# Fitting a helical minibinder to a gammaproteobacterial ATPase

The site on this ATPase from Gammaproteobacteria poses a mixed chemical problem. Its loops and strands place aromatic rings and prolines near charges of both signs, so a binder has to cover nonpolar surface while accommodating polar groups that would otherwise face water. The starting point is a helical minibinder of 71 residues.

Target sequence: MELMMIDIVDPVRCEIEVPISISEAFKLFTEGFNSWWPSDYTWSQESLESISLASCENGRCTEVGPNGFQVDWGRVLKCHPSEKIIFTWQISPNREPQPNPQKASVVEVNFTMINLKTTIVSLVHSGFEKHGEGALAYRESLNSDYGWPFILNKYLEVAKA

Starting binder: MSEELKEKALKFIEEDREKISAFKDKGLRKLIDKKYPDLSEEEKKELYNIVLFIGAQYIQYLYDVLEYYDQ

In silico complex, binder last:
């Protein structure tokens, strides 16, 4: 009997320590999203007007660019201030918007206090198989040095400033 | 809205999204080069991006309308 092979796509896990309080780390990650997200990792690039991650359940994650461009890149599934935020990743493997959340992966970000001035930020990006074709290569791209590790380093740089 | 109708609407939106994606990959830059040979490379890139943004807005609009009627 030949076993049916299911392509399991492992999550991406990335963790950093930031020298700010848990409340500041959470607010910077969410309310301050525009200040740290690298503009090269957007559709609008150097013309980006804003990019946001809503800090409320069912809130929209949205990019605003030139000529009236406004497109959602995700939706907030859970928001527990200073604890966690979970949102859909509605960007397809070919880097196009996917408005259907059933065809999107999920990002969970957890905040853990080390002490009053230091926080661990732990990111897990899972469910890549929901993207369909190209999911494994997409996961490998986000797991690479230029994926989530690079992105979270930009967040860390702002947290240090 | 019934679950069957919702499923058909989502399929419609996805089919249009796929058509726009295929046009972007296979035709849009060639069309710009053919129609506007006198534009600079920077101007062609800008025009390409404007057309892509319009396509993305259209698909988002269809999905937002579907969500409105699903309430």
């Amino acid at each position: 009997m030949e076993l049916m092979m299911i392509d399991i796509v492992d999550p991406v896990r990335c963790e950093i320590e930031v020298p700010i309080s848990i409340s500041e780390a959470f607010k910077l990650f969410t309310e301050g999203f525009n200040s740290w997200w690298p503009s090269d990792y957007t559709w609008s690039q150097e013309s980006l007007e804003s990019i946001s991650l809503a800090s409320c359940e069912n809130g929209r994650c949205t990019e605003v660019g030139p000529n009236g461009f406004q497109v959602d890149w995700g939706r907030v599934l859970k928001c527990h201030p200073s604890e966690k935020i979970i949102f859909t990743w509605q960007i397809s493997p070919n880097r196009e918007p996917q408005p259907n959340p059933q065809k999107a992966s999920v990002v969970e970000v957890n905040f853990t206090m080390i002490n009053l001035k230091t926080t661990i930020v732990s990111l897990v990006h899972s469910g890549f198989e929901k993207h369909g074709e190209g999911a494994l290569a997409y996961r490998e791209s986000l797991n690479s040095d230029y994926g989530w590790p690079f992105i979270l380093n930009k967040y860390l740089e702002v947290a240090k400033a | 809205m019934s679950e069957e109708l919702k499923e058909k609407a989502l399929k419609f939106i996805e089919e249009d999204r796929e058509k726009i994606s295929a046009f972007k990959d296979k035709g849009l830059r060639k069309l710009i080069d053919k129609k506007y040979p006198d534009l600079s490379e920077e101007e062609k890139k800008e025009l390409y991006n404007i057309v892509l943004f319009i396509g993305a807005q259209y698909i988002q609009y269809l999905y937002d309308v579907l969500e409105y009627y699903d309430q």

Every structure and binding effect described here is predicted by computation, not measured. Each design is made from, and compared with, the best binder so far, called the reference. All changes are in the binder.

## 1. E67T

Glu67, on binder helix 2, forms a salt bridge with target Arg75. With threonine there, the design underperforms the starting binder by a wide margin in silico and has no reliable placement on the target. A short, neutral side chain cannot replace the charge pair, which may explain the loss.

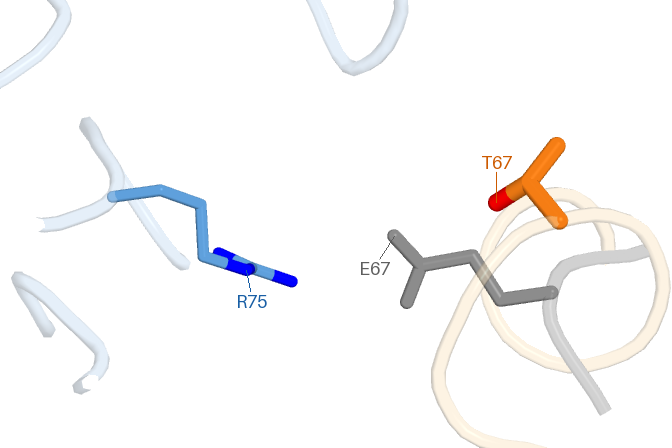
E67T beside target Arg75, with the old side chain in gray, the new one in orange and the target in blue. In every panel, a dashed line is a polar contact in that particular model; some don't hold up in repeat predictions, and the text doesn't count them.

## 2. P37G+L52D

Neither Pro37, in a binder loop, nor Leu52, on helix 2, makes a steady target contact. This design outperforms the starting binder in silico and becomes the reference.

Asp52 lies against target Arg95 and forms a salt bridge with it. Binder Ser21, Lys24 and Asp25 gain hydrogen bonds to target Asn94, while binder Glu14 and Arg17 lose some packing. The new charge pair is a plausible cause, although its effect cannot be separated from the loop change.

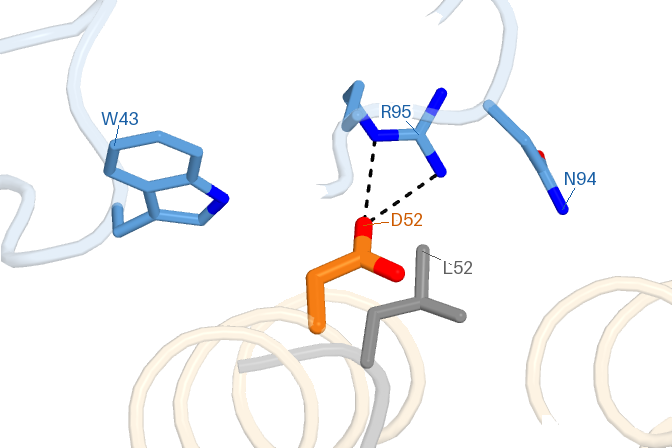
L52D near target Trp43, Asn94 and Arg95, with the old binder laid onto the new pose.

## 3. N49K

Asn49, on helix 2, only grazes target Gln45. Lysine underperforms in silico and is dropped. It packs against Gln45 and hydrogen-bonds to it, but the backbone of binder Ser21 loses its bond to target Asn94. The local gain may come at the expense of the fit elsewhere.

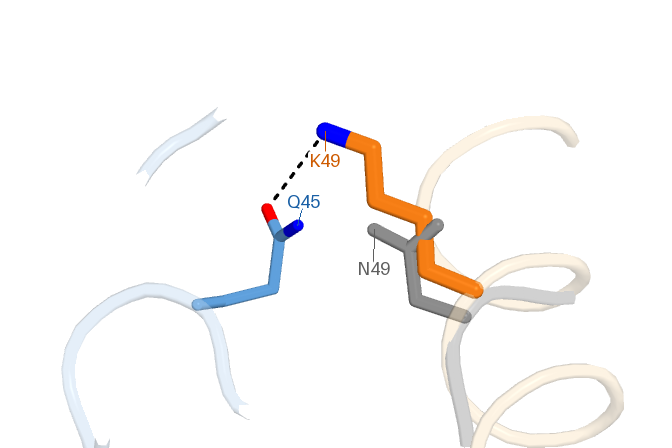
N49K beside target Gln45.

## 4. Q57F

Gln57, on helix 2, rests against target Phe69. The computed result is about level with the reference, so glutamine stays. Phe57 touches the same ring, and making the contact aromatic apparently adds little.

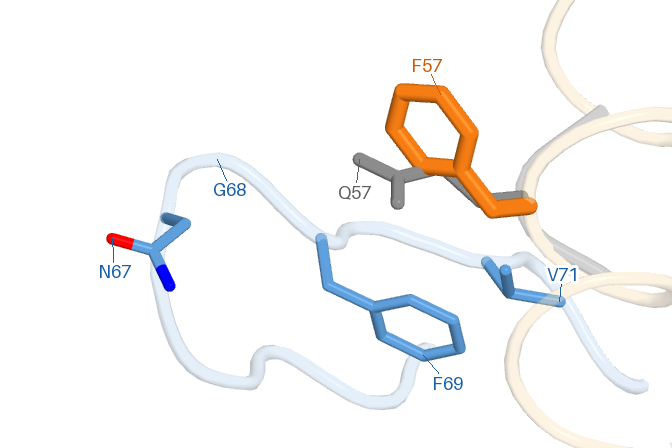
Q57F among target Asn67, Gly68, Phe69 and Val71.

## 5. S21D+D52S+F53Y

Ser21, on helix 1, hydrogen-bonds to target Asn94 and Glu96. On helix 2, Asp52 pairs with target Arg95, and Phe53 sits against target Trp43, Ser44, Pro66 and Phe69. In silico, the combination underperforms badly and yields no trustworthy pose. It puts an acid near Glu96, removes a salt bridge and adds a hydroxyl to a largely nonpolar patch, and any of these could be responsible.

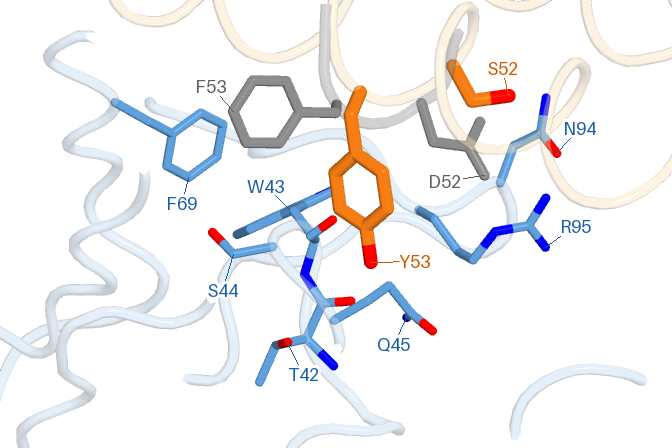
F53Y and D52S overlaid on the earlier pose, near target Trp43, Ser44, Phe69 and Arg95.

## 6. L31F

Leu31, on helix 1, has no lasting contact with the target. Phenylalanine outperforms it in silico and is carried forward.

Phe31 also stays off the target. Elsewhere, binder Glu14 regains packing against target Lys103, and binder Lys24 comes near the like charge of target Arg95. These contacts do not clearly explain the gain, though the larger ring might adjust how the binder's helices sit together.

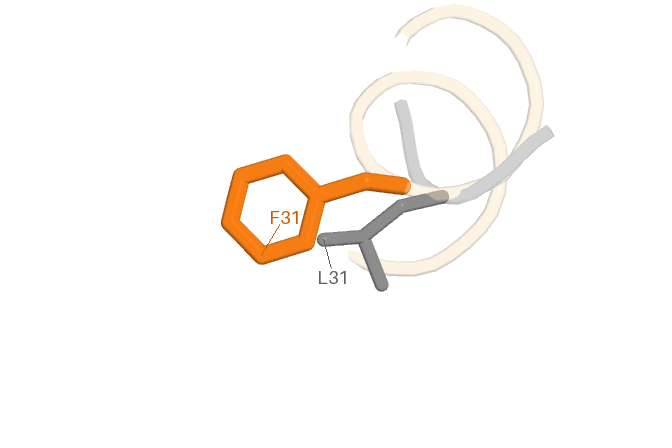
L31F, with no target residue close enough to be drawn.

## 7. F53V

Binder Phe53 covers target Trp43, Ser44, Pro66 and Phe69. Shrinking it to valine makes the design underperform heavily in silico.

Val53 still reaches Trp43 and Phe69 but loses Ser44 and Pro66, and binder Gln57 loses a hydrogen bond to the backbone of target Asn67. New hydrogen bonds from binder Asn49 to target Trp43 and Arg95 do not compensate. The patch seems to need a broad ring to span it.

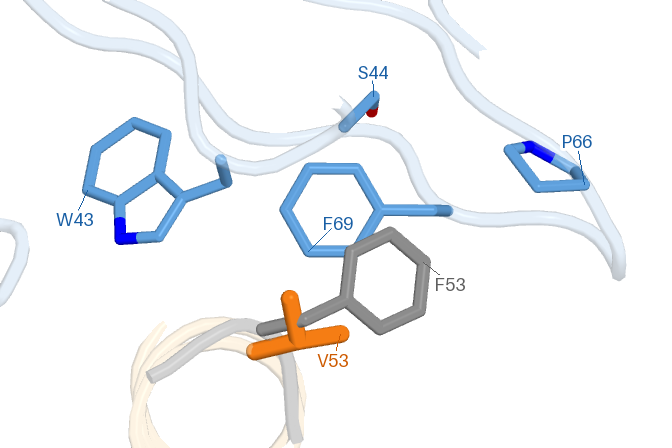
F53V against target Trp43, Ser44, Pro66 and Phe69.

## 8. R17Y+K24N

Arg17 and Lys24, on helix 1, both form salt bridges with target Glu96. Lys24 also hydrogen-bonds to the backbone of target Asn94, close to Arg95. The pair of changes greatly underperforms in silico, leaving the binding mode uncertain. A likely reason is that neither new side chain offers Glu96 a positive charge.

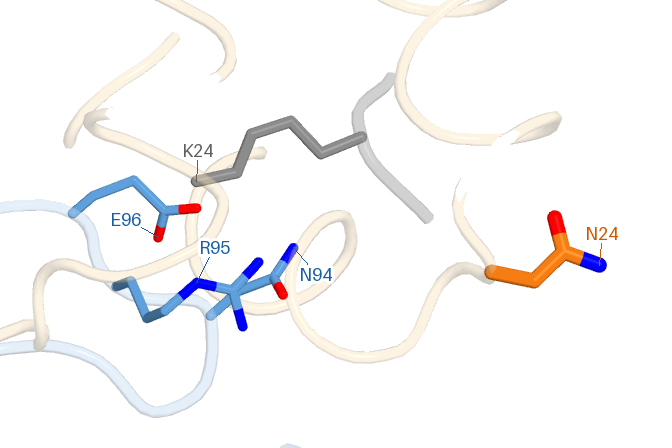
K24N overlaid on the earlier pose, beside target Asn94, Arg95 and Glu96.

## 9. E14L+S21G+A56G

On helix 1, Glu14 hydrogen-bonds to target Gln98 and pairs with target Lys103, while Ser21 bonds to target Asn94 and Glu96. Ala56, on helix 2, nestles against target Trp43, Phe69 and Pro97. The design falls far below the reference in silico, with no dependable complex. Lost polar contacts, lost packing and glycine's tendency to loosen helices could all contribute.

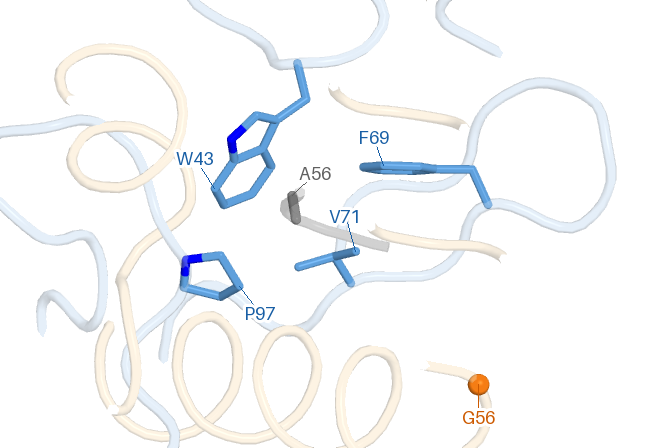
A56G overlaid on the earlier pose, among target Trp43, Phe69, Val71 and Pro97.

## 10. R17M+S21D+D52N

Binder Arg17 and Asp52 pair with target Glu96 and Arg95, respectively, and binder Ser21 bonds to target Asn94 and Glu96. This set underperforms severely in silico and cannot be placed with confidence. Neutralizing both salt bridges while adding an acid near Glu96 probably spoils the charge match, though no single change can be blamed.

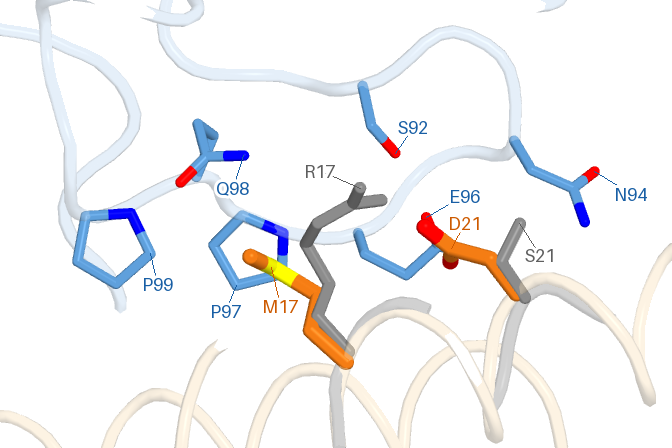
R17M and S21D overlaid on the earlier pose, near target Asn94, Glu96 and Gln98.

## 11. K24N

Binder Lys24, which links target Glu96 and the Asn94 backbone, now changes alone. The design strongly underperforms in silico, without a reliable pose. This change is therefore enough for a large loss even with binder Arg17 present, probably because asparagine lacks both lysine's reach and its charge.

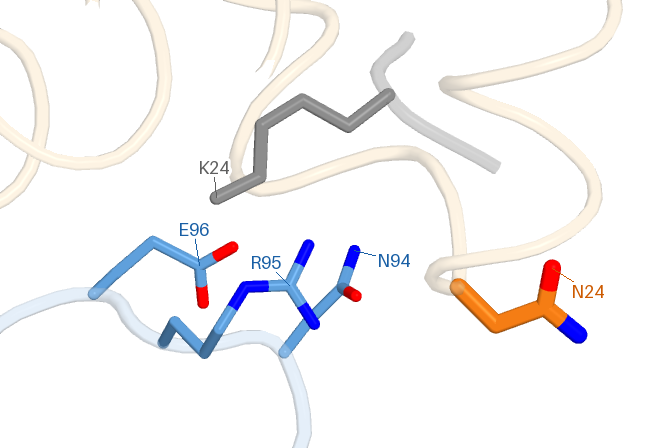
K24N as a single change, overlaid on the earlier pose near target Asn94, Arg95 and Glu96.

## 12. K24E

Binder Lys24 lies near positive Arg95 of the target as well as negative Glu96. Reversing its charge gives a design that underperforms by far in silico, and no convincing pose emerges. Any attraction to Arg95 seems to matter less than turning a partner of Glu96 into a like charge.

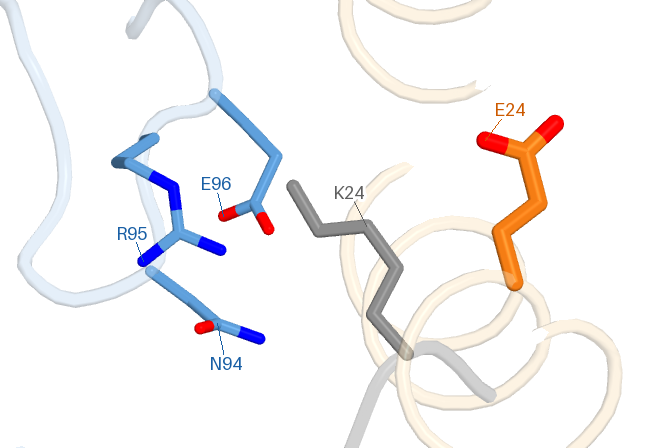
K24E overlaid on the earlier pose, beside target Asn94, Arg95 and Glu96.

## 13. K24R+Y63I

Binder Lys24 engages target Asn94 and Glu96, while Tyr63, on helix 2, leans on target Pro99. Together, the replacements underperform sharply in silico.

Arg24 keeps the salt bridge and backbone hydrogen bond, and Ile63 still touches Pro99. However, binder Glu14 loses its bond to target Gln98 and its packing on Lys103, and binder Arg17 no longer packs against Glu96. The new shapes may shift helix 1, but which change matters is unresolved.

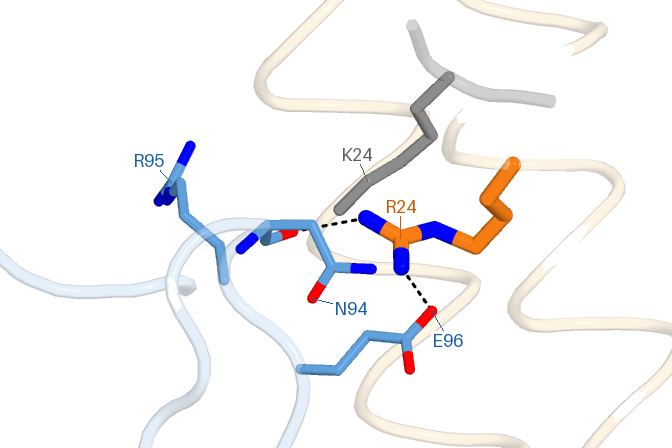
K24R beside target Asn94, Arg95 and Glu96.

## 14. R17K+N49E

Binder Arg17 packs and pairs with target Glu96, and binder Asn49 touches target Gln45. The computed outcome is a large drop, with no well-defined complex. Lysine keeps the charge but may not reproduce the contacts of arginine's flat end group. The added acid at position 49 could equally be the cause.

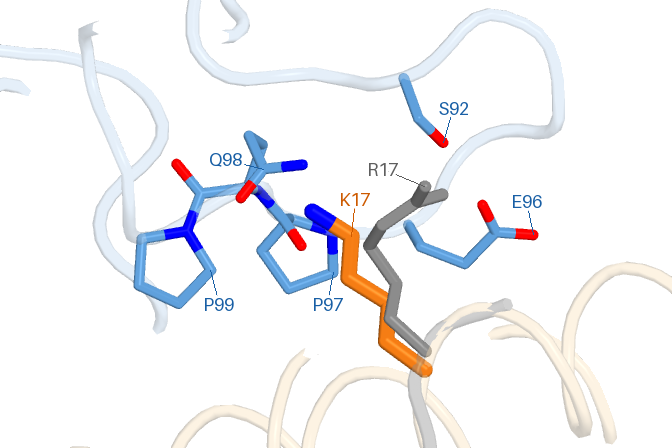
R17K overlaid on the earlier pose, near target Glu96, Pro97 and Gln98.

## 15. F53H+A56L+Q57K

Binder Phe53, Ala56 and Gln57 all touch target Phe69. The first two also meet target Trp43, and Gln57 bonds to the backbone of target Asn67. In silico this design underperforms greatly, and its placement is uncertain. Histidine may be too polar for the patch or leucine too bulky, and the lysine's part is unknown.

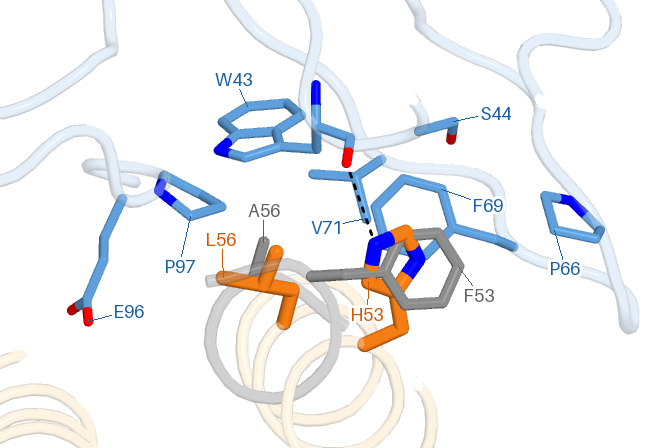
A56L and F53H near target Trp43, Pro66, Phe69 and Pro97.

## 16. K8A+D16Q+N49G

Lys8 and Asp16, on helix 1, make no steady target contact, while binder Asn49 lies against target Gln45. The design outperforms the reference in silico, and all three changes are kept.

None of the new residues holds a target contact, and binder Asp25 loses its hydrogen bond to target Asn94, so the contacts do not account for the gain. Alanine and glutamine might stabilize helix 1, but no change is tested alone.

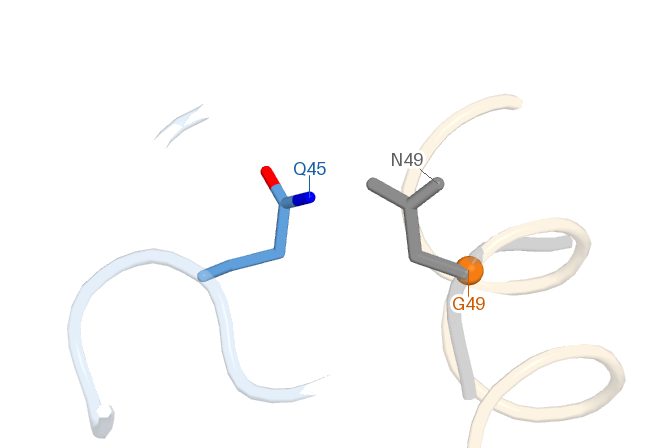
N49G beside target Gln45.

## 17. E14K

Binder Glu14 hydrogen-bonds to target Gln98 and forms a salt bridge with target Lys103. Lysine here underperforms by a large margin in silico, with no credible pose. Replacing attraction to Lys103 with repulsion is the likely reason.

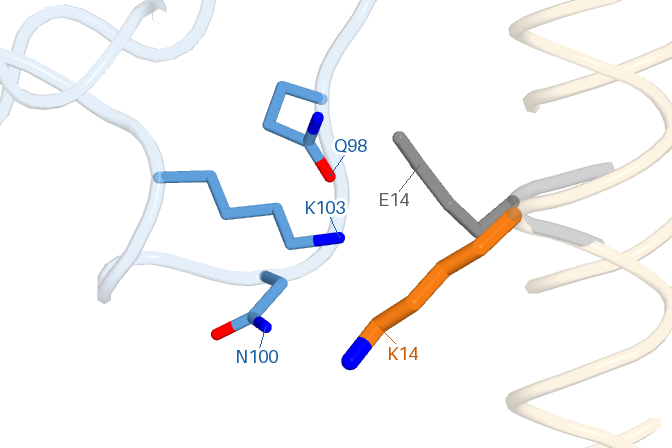
E14K overlaid on the earlier pose, near target Gln98, Asn100 and Lys103.

## 18. K6Y+D25L+D52L

On helix 1, Lys6 has no steady target contact and Asp25 just brushes target Asn94. Binder Asp52 pairs with target Arg95. The variant underperforms heavily in silico and finds no settled position. Undoing the salt bridge gained in design 2 is a plausible cause, but the starting binder has a pose with Leu52, so the other changes may contribute.

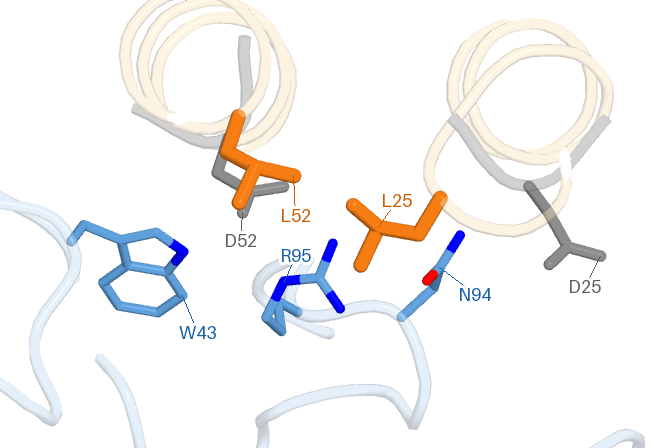
D52L and D25L overlaid on the earlier pose, near target Trp43, Asn94 and Arg95.

## 19. Y63F

Binder Tyr63 rests on target Pro99. Removing its hydroxyl leaves performance in silico essentially unchanged, and tyrosine is retained. Phe63 makes the same contact, which suggests that the ring does the work.

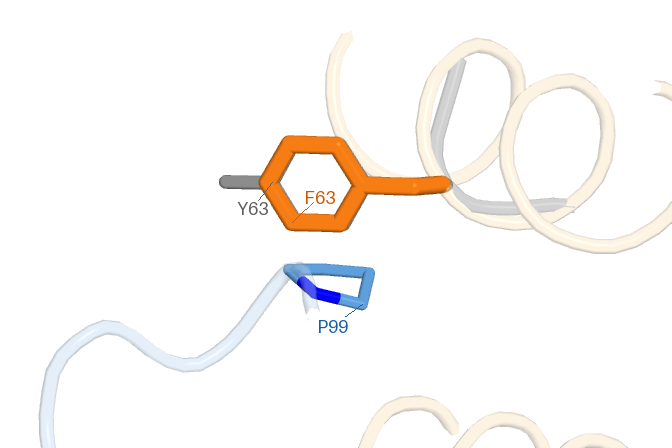
Y63F against target Pro99.

## What this target wants from a binder

The best binder is design 16, which carries K8A+D16Q+L31F+P37G+N49G+L52D. It far outperforms the starting binder in silico, and its interface is predicted with confidence.

Final binder: MSEELKEAALKFIEEQREKISAFKDKGLRKFIDKKYGDLSEEEKKELYGIVDFIGAQYIQYLYDVLEYYDQ

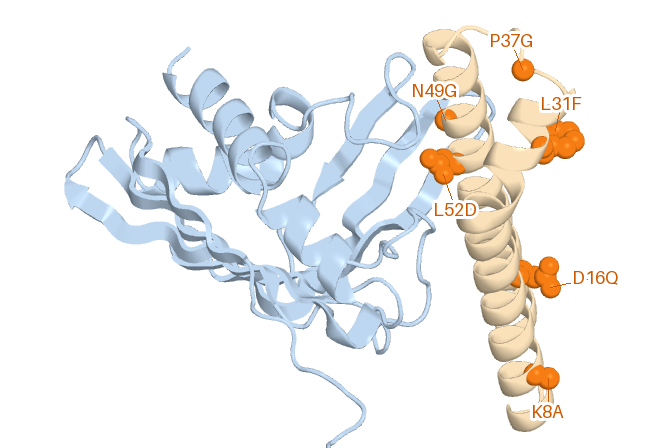
The final complex, with the target in pale blue, the binder in pale orange and side chains that differ from the start as orange spheres.

The predictions favor matched charges along the target loop from Asn94 to Lys103. Binder Arg17 and Lys24 face target Glu96, while binder Glu14 and Asp52 pair with target Lys103 and Arg95, respectively. The small, neutral Ser21 of the binder hydrogen-bonds to target Asn94. Single changes support lysine at 24 and glutamate at 14, whereas the evidence for 17, 21 and 52 comes from combined changes.

On helix 2, the predictions favor a broad nonpolar ring at 53 over target Trp43, Pro66 and Phe69, with a small alanine nearby at 56. Binder Ile59 covers target Pro97 and Pro99, and binder Gln60 bonds to the backbone of target Asp72, though neither is varied. Position 57 accepts glutamine or phenylalanine, and position 63 tyrosine or phenylalanine.

For predicted binding, the changes to avoid are those that neutralize or reverse the paired charges or shrink the ring at 53. An added contact is no guarantee of improvement, as N49K shows, and a position away from the interface can help, as L31F does.